The site posed a mixed chemical problem: exposed aliphatic and aromatic side chains lay among polar loops and numerous basic residues, so a binder had to cover nonpolar surface while accommodating the charges around it. The target was an RNase H type-1 domain-containing protein from Sphingomonadaceae, and the binder was a helical miniprotein of 68 residues.

Target sequence, possibly one domain of the protein: MASRANLDHKRAMSRPRIKVFFDGGCRPNPGAIEAAAVIRGEAHVFADLGHGTNHDAEWTALVKALDLATSLGFRDIELIGDALPVVRQANAALKRGSALDRHEAAFLDLCRDAPPGRIRWIKREQNLAGIALARRHPR

Starting binder sequence: MEETEEERLERLQEAALEAMRQAFKFYRETGDKEKAKEVFREVFLALGGSEEEVKKYWDLFVDDLYEN

Co-folded model of the target and the binder:
């Protein structure tokens, strides 16, 4: 019994992780929220997101990206974004297990069934979700 | 007509996004991680990416985790 359970545990821990890039913003700030995610090189632009600040938009992007990836059947998800305060806040909410604001509440609600495996910060130049939003505002 | 830093960044990001899309399509169809990496490199460079940036963008997306 114990050896079979250990073998099954080992195999489950080796499942691949899916990288999900997210980016959000609004211009003007505050204003209409824009958000996008990139999964496996495919860009997903989210619609009808209301109004808010850049902070609200980045959080909206994180929550929408996790929800999208989960809806596609992925479970070992790495969320990747360039808004360091939001990345730090989301990681803290996971560790704490309780919400301090409405964004954390929406995030933790999704996490009940499908917590991300990792939430990581990257430089803006490396966040490919950003180009999906930039294309909406050609020069 | 100098390229601004913002324009350079957008060009590199756009090249990387398309290269990744094609690399993942190749990988999904073939299962060949090493050739998918070559597809990424070839497309990235063809779209105006630089050799110096290939590793930087590839390391964002791929290690052996997707095979297991």
């Amino acid at each position: 019994m114990a050896s079979r359970a250990n073998l099954d545990h080992k195999r489950a821990m080796s499942r691949p992780r899916i990288k999900v890039f997210f980016d959000g913003g609004c211009r003007p700030n505050p204003g209409a929220i824009e958000a996008a995610a990139v999964i496996r090189g495919e860009a997903h632009v989210f619609a009808d997101l209301g109004h808010g600040t850049n902070h609200d938009a980045e959080w909206t992007a994180l929550v929408k990206a996790l929800d999208l990836a989960t809806s596609l059947g992925f479970r070992d998800i790495e969320l990747i974004g360039d808004a360091l305060p939001v990345v730090r806040q989301a990681n803290a909410a996971l560790k704490r297990g309780s919400a301090l604001d409405r964004h954390e509440a929406a995030f933790l609600d999704l996490c009940r069934d499908a917590p991300p495996g990792r939430i990581r910060w990257i430089k803006r130049e490396q966040n490919l979700a950003g180009i999906a939003l930039a294309r909406r505002h050609p020069r | 007509m100098e390229e601004t830093e913002e324009e350079r960044l957008e060009r590199l990001q756009e090249a990387a996004l398309e290269a990744m899309r094609q690399a993942f399509k190749f990988y999904r169809e073939t299962g060949d991680k090493e050739k998918a990496k070559e597809v990424f490199r070839e497309v990235f460079l063809a779209l105006g990416g630089s050799e110096e940036e290939v590793k930087k963008y590839w390391d964002l997306f791929v290690d052996d985790l997707y095979e297991n």

All structures and binding outcomes described here came from computation, not experiment. Each design was compared with the reference, meaning the best design up to that point.

## Glu10Lys

Glu10, in the binder's first helix, touched target Ile131 and formed a salt bridge with target Arg139. When it became lysine, predicted binding was essentially unchanged. Lysine kept the Ile131 contact without the bridge, suggesting that the ion pair contributed little. The starting binder remained the reference.

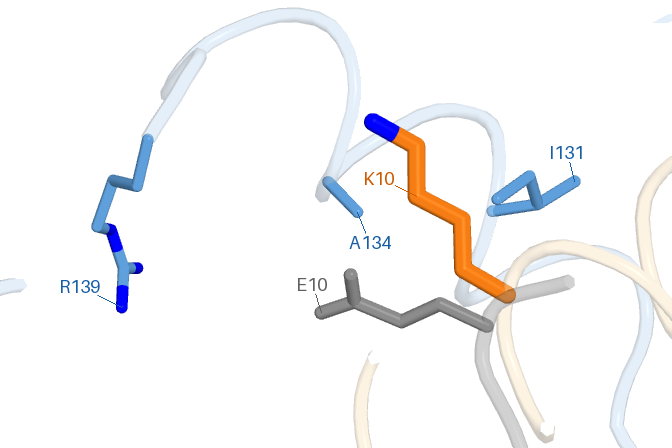
Glu10Lys with target Ile131, Ala134 and Arg139; the old side chain is gray, the new one orange and target residues blue. In every panel, a dashed line is a polar contact in that particular model; some don't hold up in repeat predictions, and the text doesn't count them.

## Leu17Ile

Binder Leu17, also in the first helix, rested against target Val38, Gly41 and Leu128. The isoleucine design ranked worse and was dropped. Its placement on the target was too uncertain to assign contacts, although branching nearer the backbone may have fitted this patch poorly.

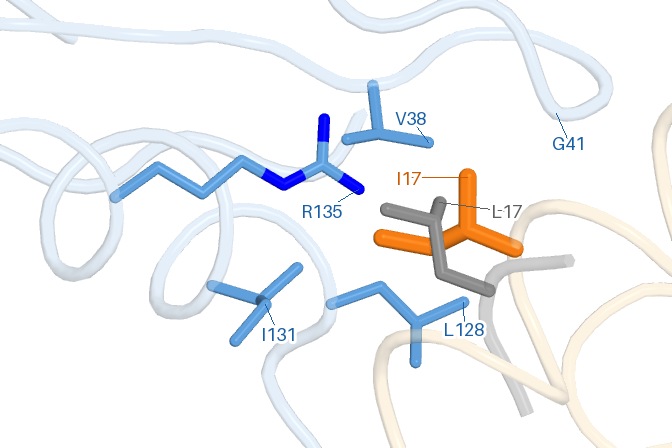
Leu17Ile with target Val38, Gly41, Leu128, Ile131 and Arg135.

## Phe61Tyr and Leu65Glu

Phe61, in the binder's third helix, contacted target Phe21 and Leu128, whereas Leu65, in the following loop, had no persistent partner. Changing both gave a predicted gain, and this design became the reference.

Tyr61 preserved the ring's contacts and also reached target Gln126, hydrogen bonding to its backbone. Glu65 formed a hydrogen bond with target Ser14, and the backbone of binder Asp59 and Leu60 engaged target Lys19. The added polar contacts may have helped, but neither change was tested alone.

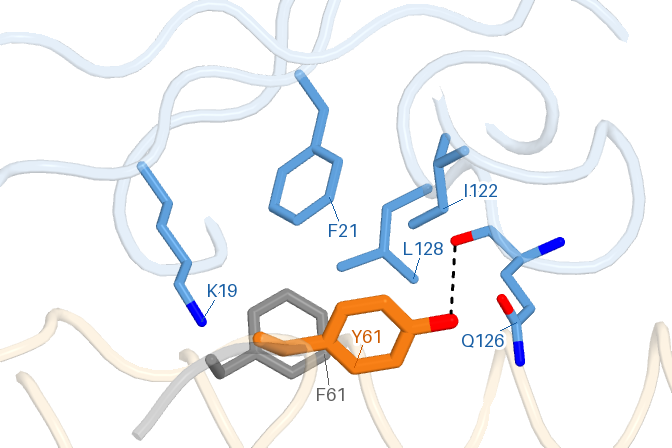
Phe61Tyr with target Lys19, Phe21, Ile122, Gln126 and Leu128.

## Arg28Glu

Glutamate replaced Arg28, a residue of the binder's first helix with no consistent target contact. The design ranked level with the reference and was not kept. Glu28 paired with target Arg40, but an exposed salt bridge may scarcely repay the cost of displacing water.

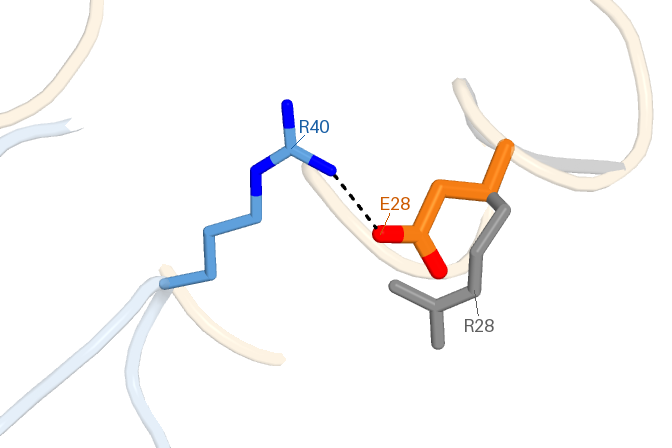
Arg28Glu with target Arg40, the old binder overlaid on the new pose.

## Leu60Phe and Tyr66Phe

Leu60, in the binder's third helix, touched target Ile122 and Gln126, and its backbone hydrogen bonded to Lys19. Binder loop residue Tyr66 lay along target Arg15, Pro16, Arg17 and Asp76, with hydrogen bonds to Asp76 and the Arg15 backbone. Phenylalanine at both positions was about equivalent by the score, so the reference stood.

Phe60 retained only Gln126, and Phe66 had no lasting contact. Meanwhile, binder Glu14 and Arg21 formed salt bridges with target Arg135 and Glu42, respectively, perhaps offsetting the losses.

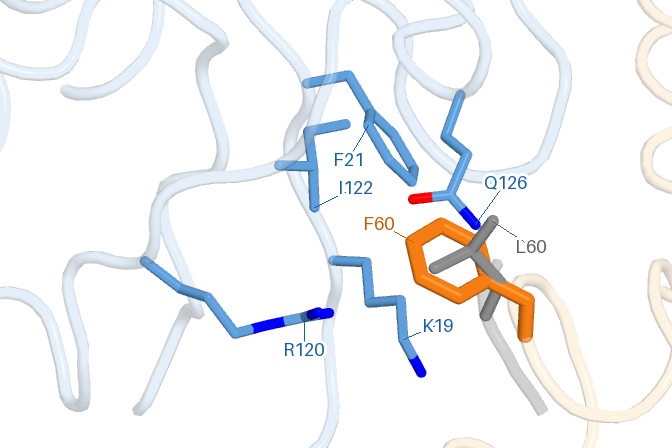
Leu60Phe with target Lys19, Phe21, Arg120, Ile122 and Gln126.

## Asp64Leu

Binder loop residue Asp64 shared a main-chain hydrogen bond with target Arg17 and a salt bridge with Lys19, but sat near the target's like-charged Glu78. Leucine brought no clear predicted gain or loss and was not adopted. It only grazed target Arg40; relief of repulsion may have balanced the lost bonds.

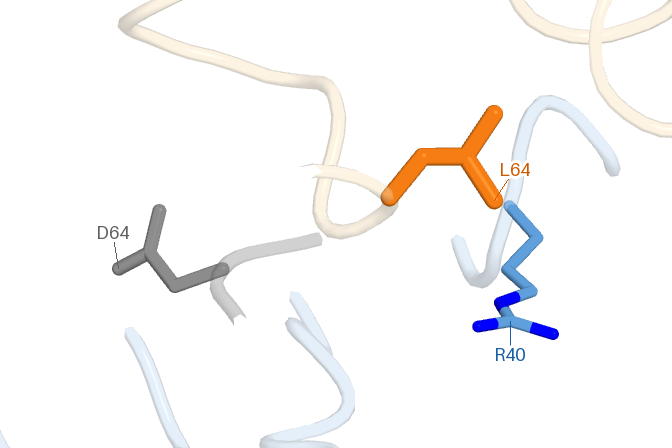
Asp64Leu with target Arg40, the old binder overlaid on the new pose.

## Phe24Asp

Aspartate replaced Phe24, which extended from the binder's first helix to lie against target Arg40. Predicted binding was greatly reduced, and phenylalanine was retained.

Asp24 still touched Arg40 and even formed a salt bridge with it, while binder Arg28 now sat close to that same positive charge. A broad aromatic face probably suited the flat guanidinium group better than a small, strongly hydrated carboxylate did. Aspartate may also have destabilized the helix.

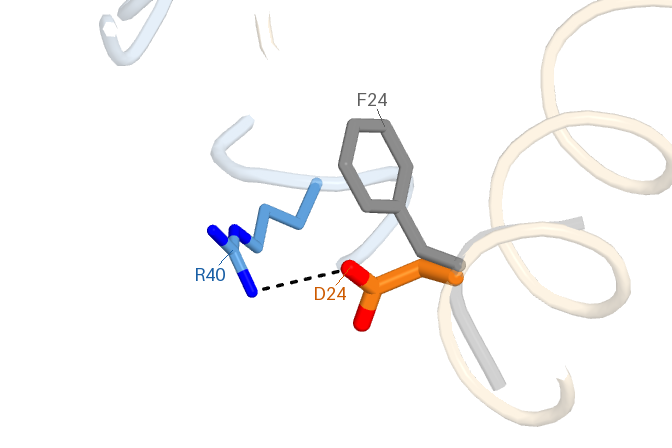
Phe24Asp with target Arg40.

## Asp63Ser

Binder loop residue Asp63 touched target Arg17 and Ile18, hydrogen bonded to the Lys19 backbone and paired with Arg40. With serine there, the design ranked about the same and was set aside. Ser63 made no persistent contact, so these interactions appeared dispensable.

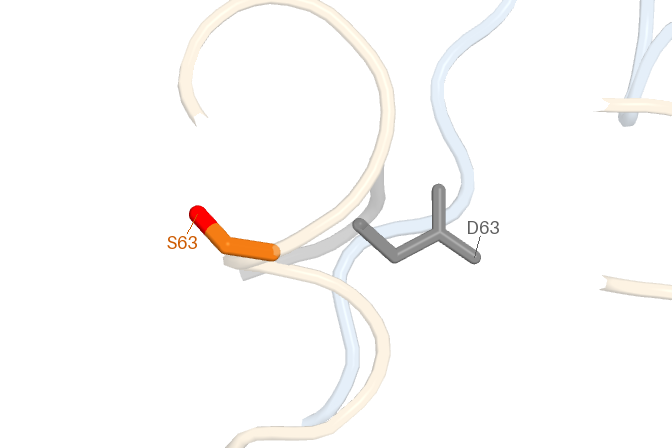
Asp63Ser, the old binder overlaid on the new pose, with no target residue near enough to draw.

## Glu14Gln and Asp63Gln

Glutamine replaced both Glu14, which contacted target Ile131 from the binder's first helix, and Asp63, the loop partner of target Arg40. The design was inferior by the score and was discarded.

Gln14 still touched Ile131, Gln63 had no stable partner, and the bridge from binder Glu10 to target Arg139 disappeared. Because serine had been tolerated at position 63, the change at 14 or the combined loss of negative charge was a plausible cause, though neither was isolated.

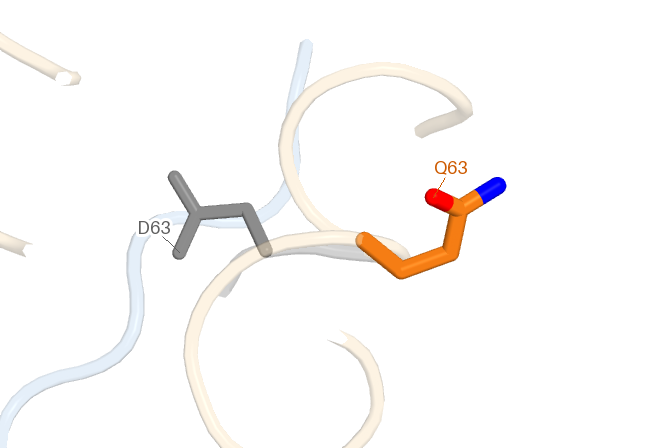
Asp63Gln, the old binder overlaid on the new pose, with no target residue near enough to draw.

## Glu14Asp

This change shortened binder Glu14, the neighbor of target Ile131, while preserving its charge. A predicted loss followed, and glutamate stayed. Asp14 formed a salt bridge with target Arg135 but no longer touched Ile131. Charge alone therefore seemed insufficient, and glutamate's length or stronger helical preference probably mattered.

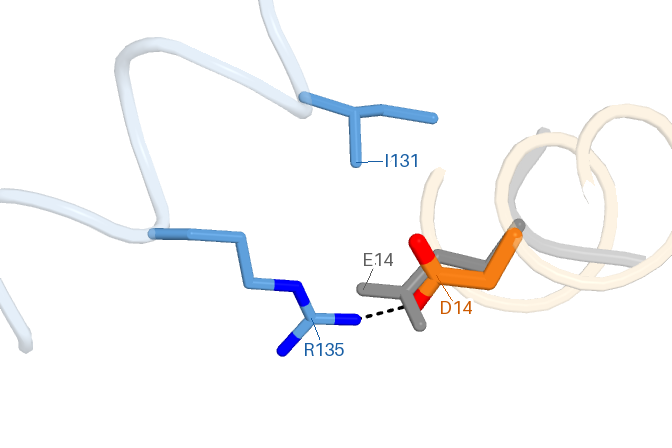
Glu14Asp with target Ile131 and Arg135.

## Glu65Pro

Proline replaced binder loop residue Glu65, which had hydrogen bonded to target Ser14. This design was predicted to bind more weakly and was not kept. Pro65 merely brushed target Pro16, and binder Tyr66 lost its hold on target Arg15 and Pro16. Proline's constrained backbone may have redirected the loop.

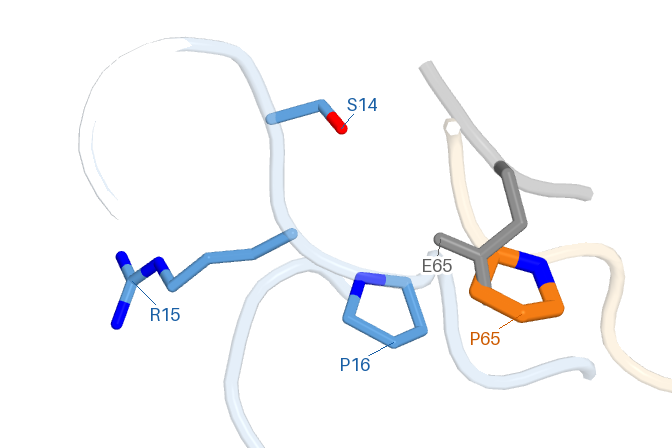
Glu65Pro with target Ser14, Arg15 and Pro16.

## Gln13Asn

Gln13, in the binder's first helix, hydrogen bonded to the backbone of target Glu125 and Asn127 and touched Glu125, Gln126 and Ile131. Asparagine ranked worse, leaving the reference in place. Of those contacts, it kept only the hydrogen bond to Glu125, probably because the shorter side chain could not span the same surface.

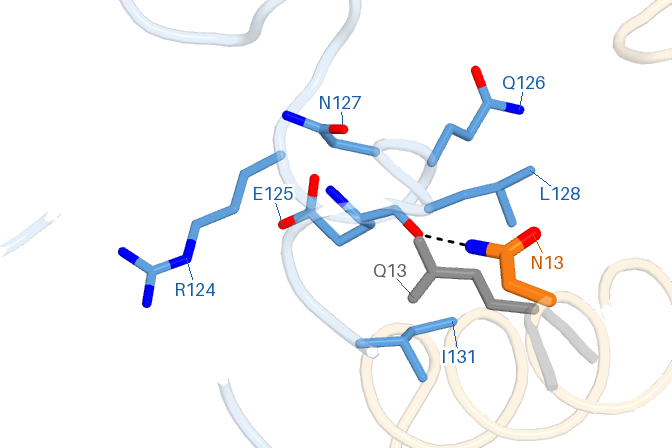
Gln13Asn with target Arg124 through Leu128 and Ile131.

## Tyr61Ile

Binder Tyr61 lay against target Phe21, Gln126 and Leu128, with a hydrogen bond to the Gln126 backbone. Substituting isoleucine reduced predicted binding, so tyrosine was retained. Ile61 reached only Leu128, which in turn lost contact with binder Leu17. An aromatic ring seemed better able to span this patch.

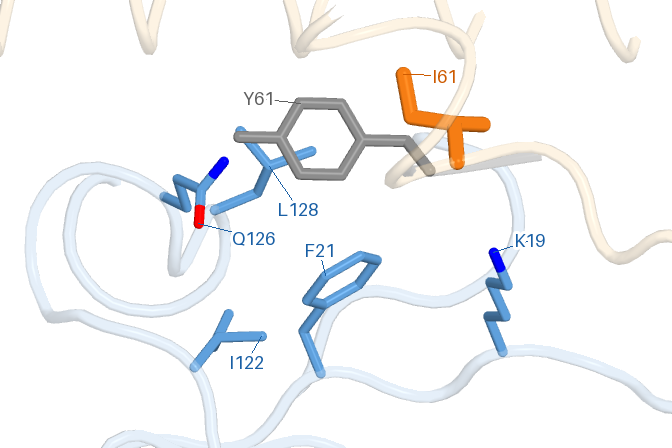
Tyr61Ile with target Lys19, Phe21, Ile122, Gln126 and Leu128.

## Glu10Met

In the reference, binder Glu10 contributed only its salt bridge with target Arg139. Methionine left predicted binding about unchanged and was not carried forward. It made marginal contact with target Ala134, which, like the lysine result, suggested a peripheral position.

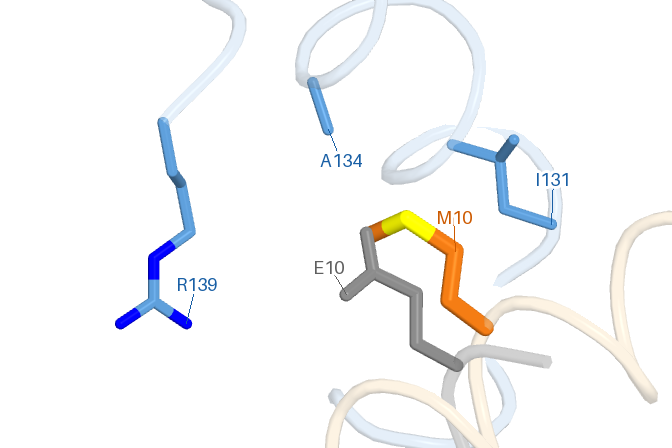
Glu10Met with target Ile131, Ala134 and Arg139.

## Asp63Glu

Binder Asp63, which engaged target Arg17, Ile18, Lys19 and Arg40, was lengthened to glutamate. By the score the design was comparable, and the reference stood. Glu63 held only Lys19, through its own backbone, while binder Glu65 took up contacts with Ile18, Lys19 and Arg40. Neighboring loop acids could apparently substitute for one another.

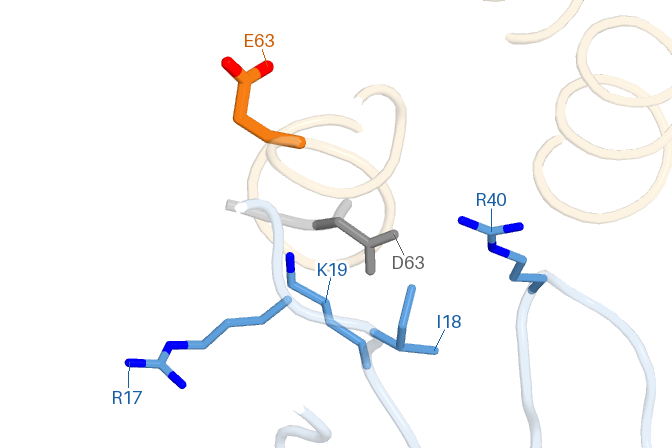
Asp63Glu with target Arg17, Ile18, Lys19 and Arg40.

## Gln13Leu

Leucine replaced binder Gln13, which had touched target Glu125, Gln126 and Ile131 and hydrogen bonded to the target backbone nearby. The design was predicted to bind far more tightly and became the reference.

Leu13 gave up those hydrogen bonds and nestled against target Gln126, Asn127, Leu128 and Ile131. It probably extended the nonpolar contact beside binder Leu17 without the cost of dehydrating an amide. Taken with the asparagine result, this suggested that covering the surface mattered more here than hydrogen bonding.

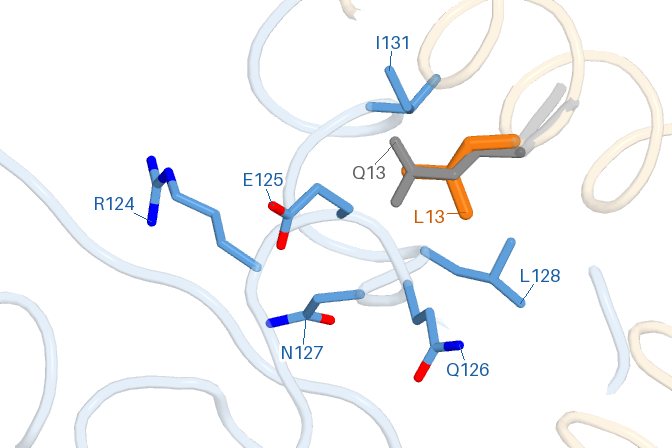
Gln13Leu with target Arg124 through Leu128 and Ile131.

## Final design and target preferences

The best design carried Gln13Leu, Phe61Tyr and Leu65Glu. It ranked far better than the starting binder, and its interface was confidently predicted.

Final binder sequence: MEETEEERLERLLEAALEAMRQAFKFYRETGDKEKAKEVFREVFLALGGSEEEVKKYWDLYVDDEYEN

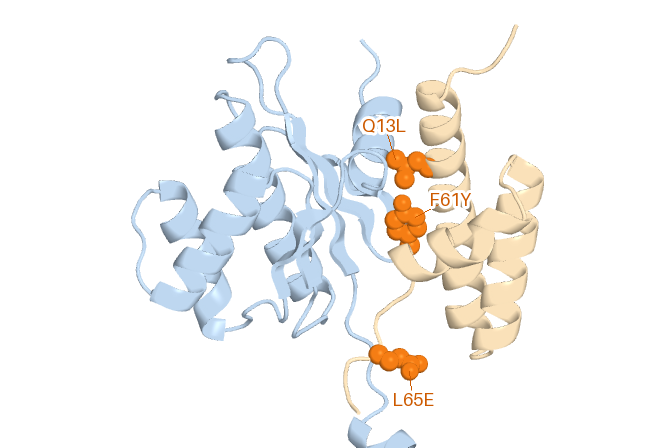
The final complex, with the target pale blue, the binder pale orange and side chains that differ from the start as orange spheres.

The predictions favored a nonpolar center built around target Leu128 and Ile131, supplied by leucines at binder positions 13 and 17 and an aromatic ring at 61. Tyrosine there reached both target Phe21 and the Gln126 backbone, although its predicted gain came jointly with binder Glu65. They also favored phenylalanine at binder position 24 against target Arg40, and glutamate at 14, which in the final model reached both Ile131 and Arg135.

Binder positions 10, 28, 63 and 64 tolerated the single changes tried, as did 60 and 66 when changed together. The predictions disfavored shortened polar side chains at 13 and 14, isoleucine at 17 or 61, aspartate at 24, proline at 65, and glutamine at 14 and 63 together. Despite the site's many basic residues, they rewarded well-fitted nonpolar and aromatic contacts more consistently than added salt bridges.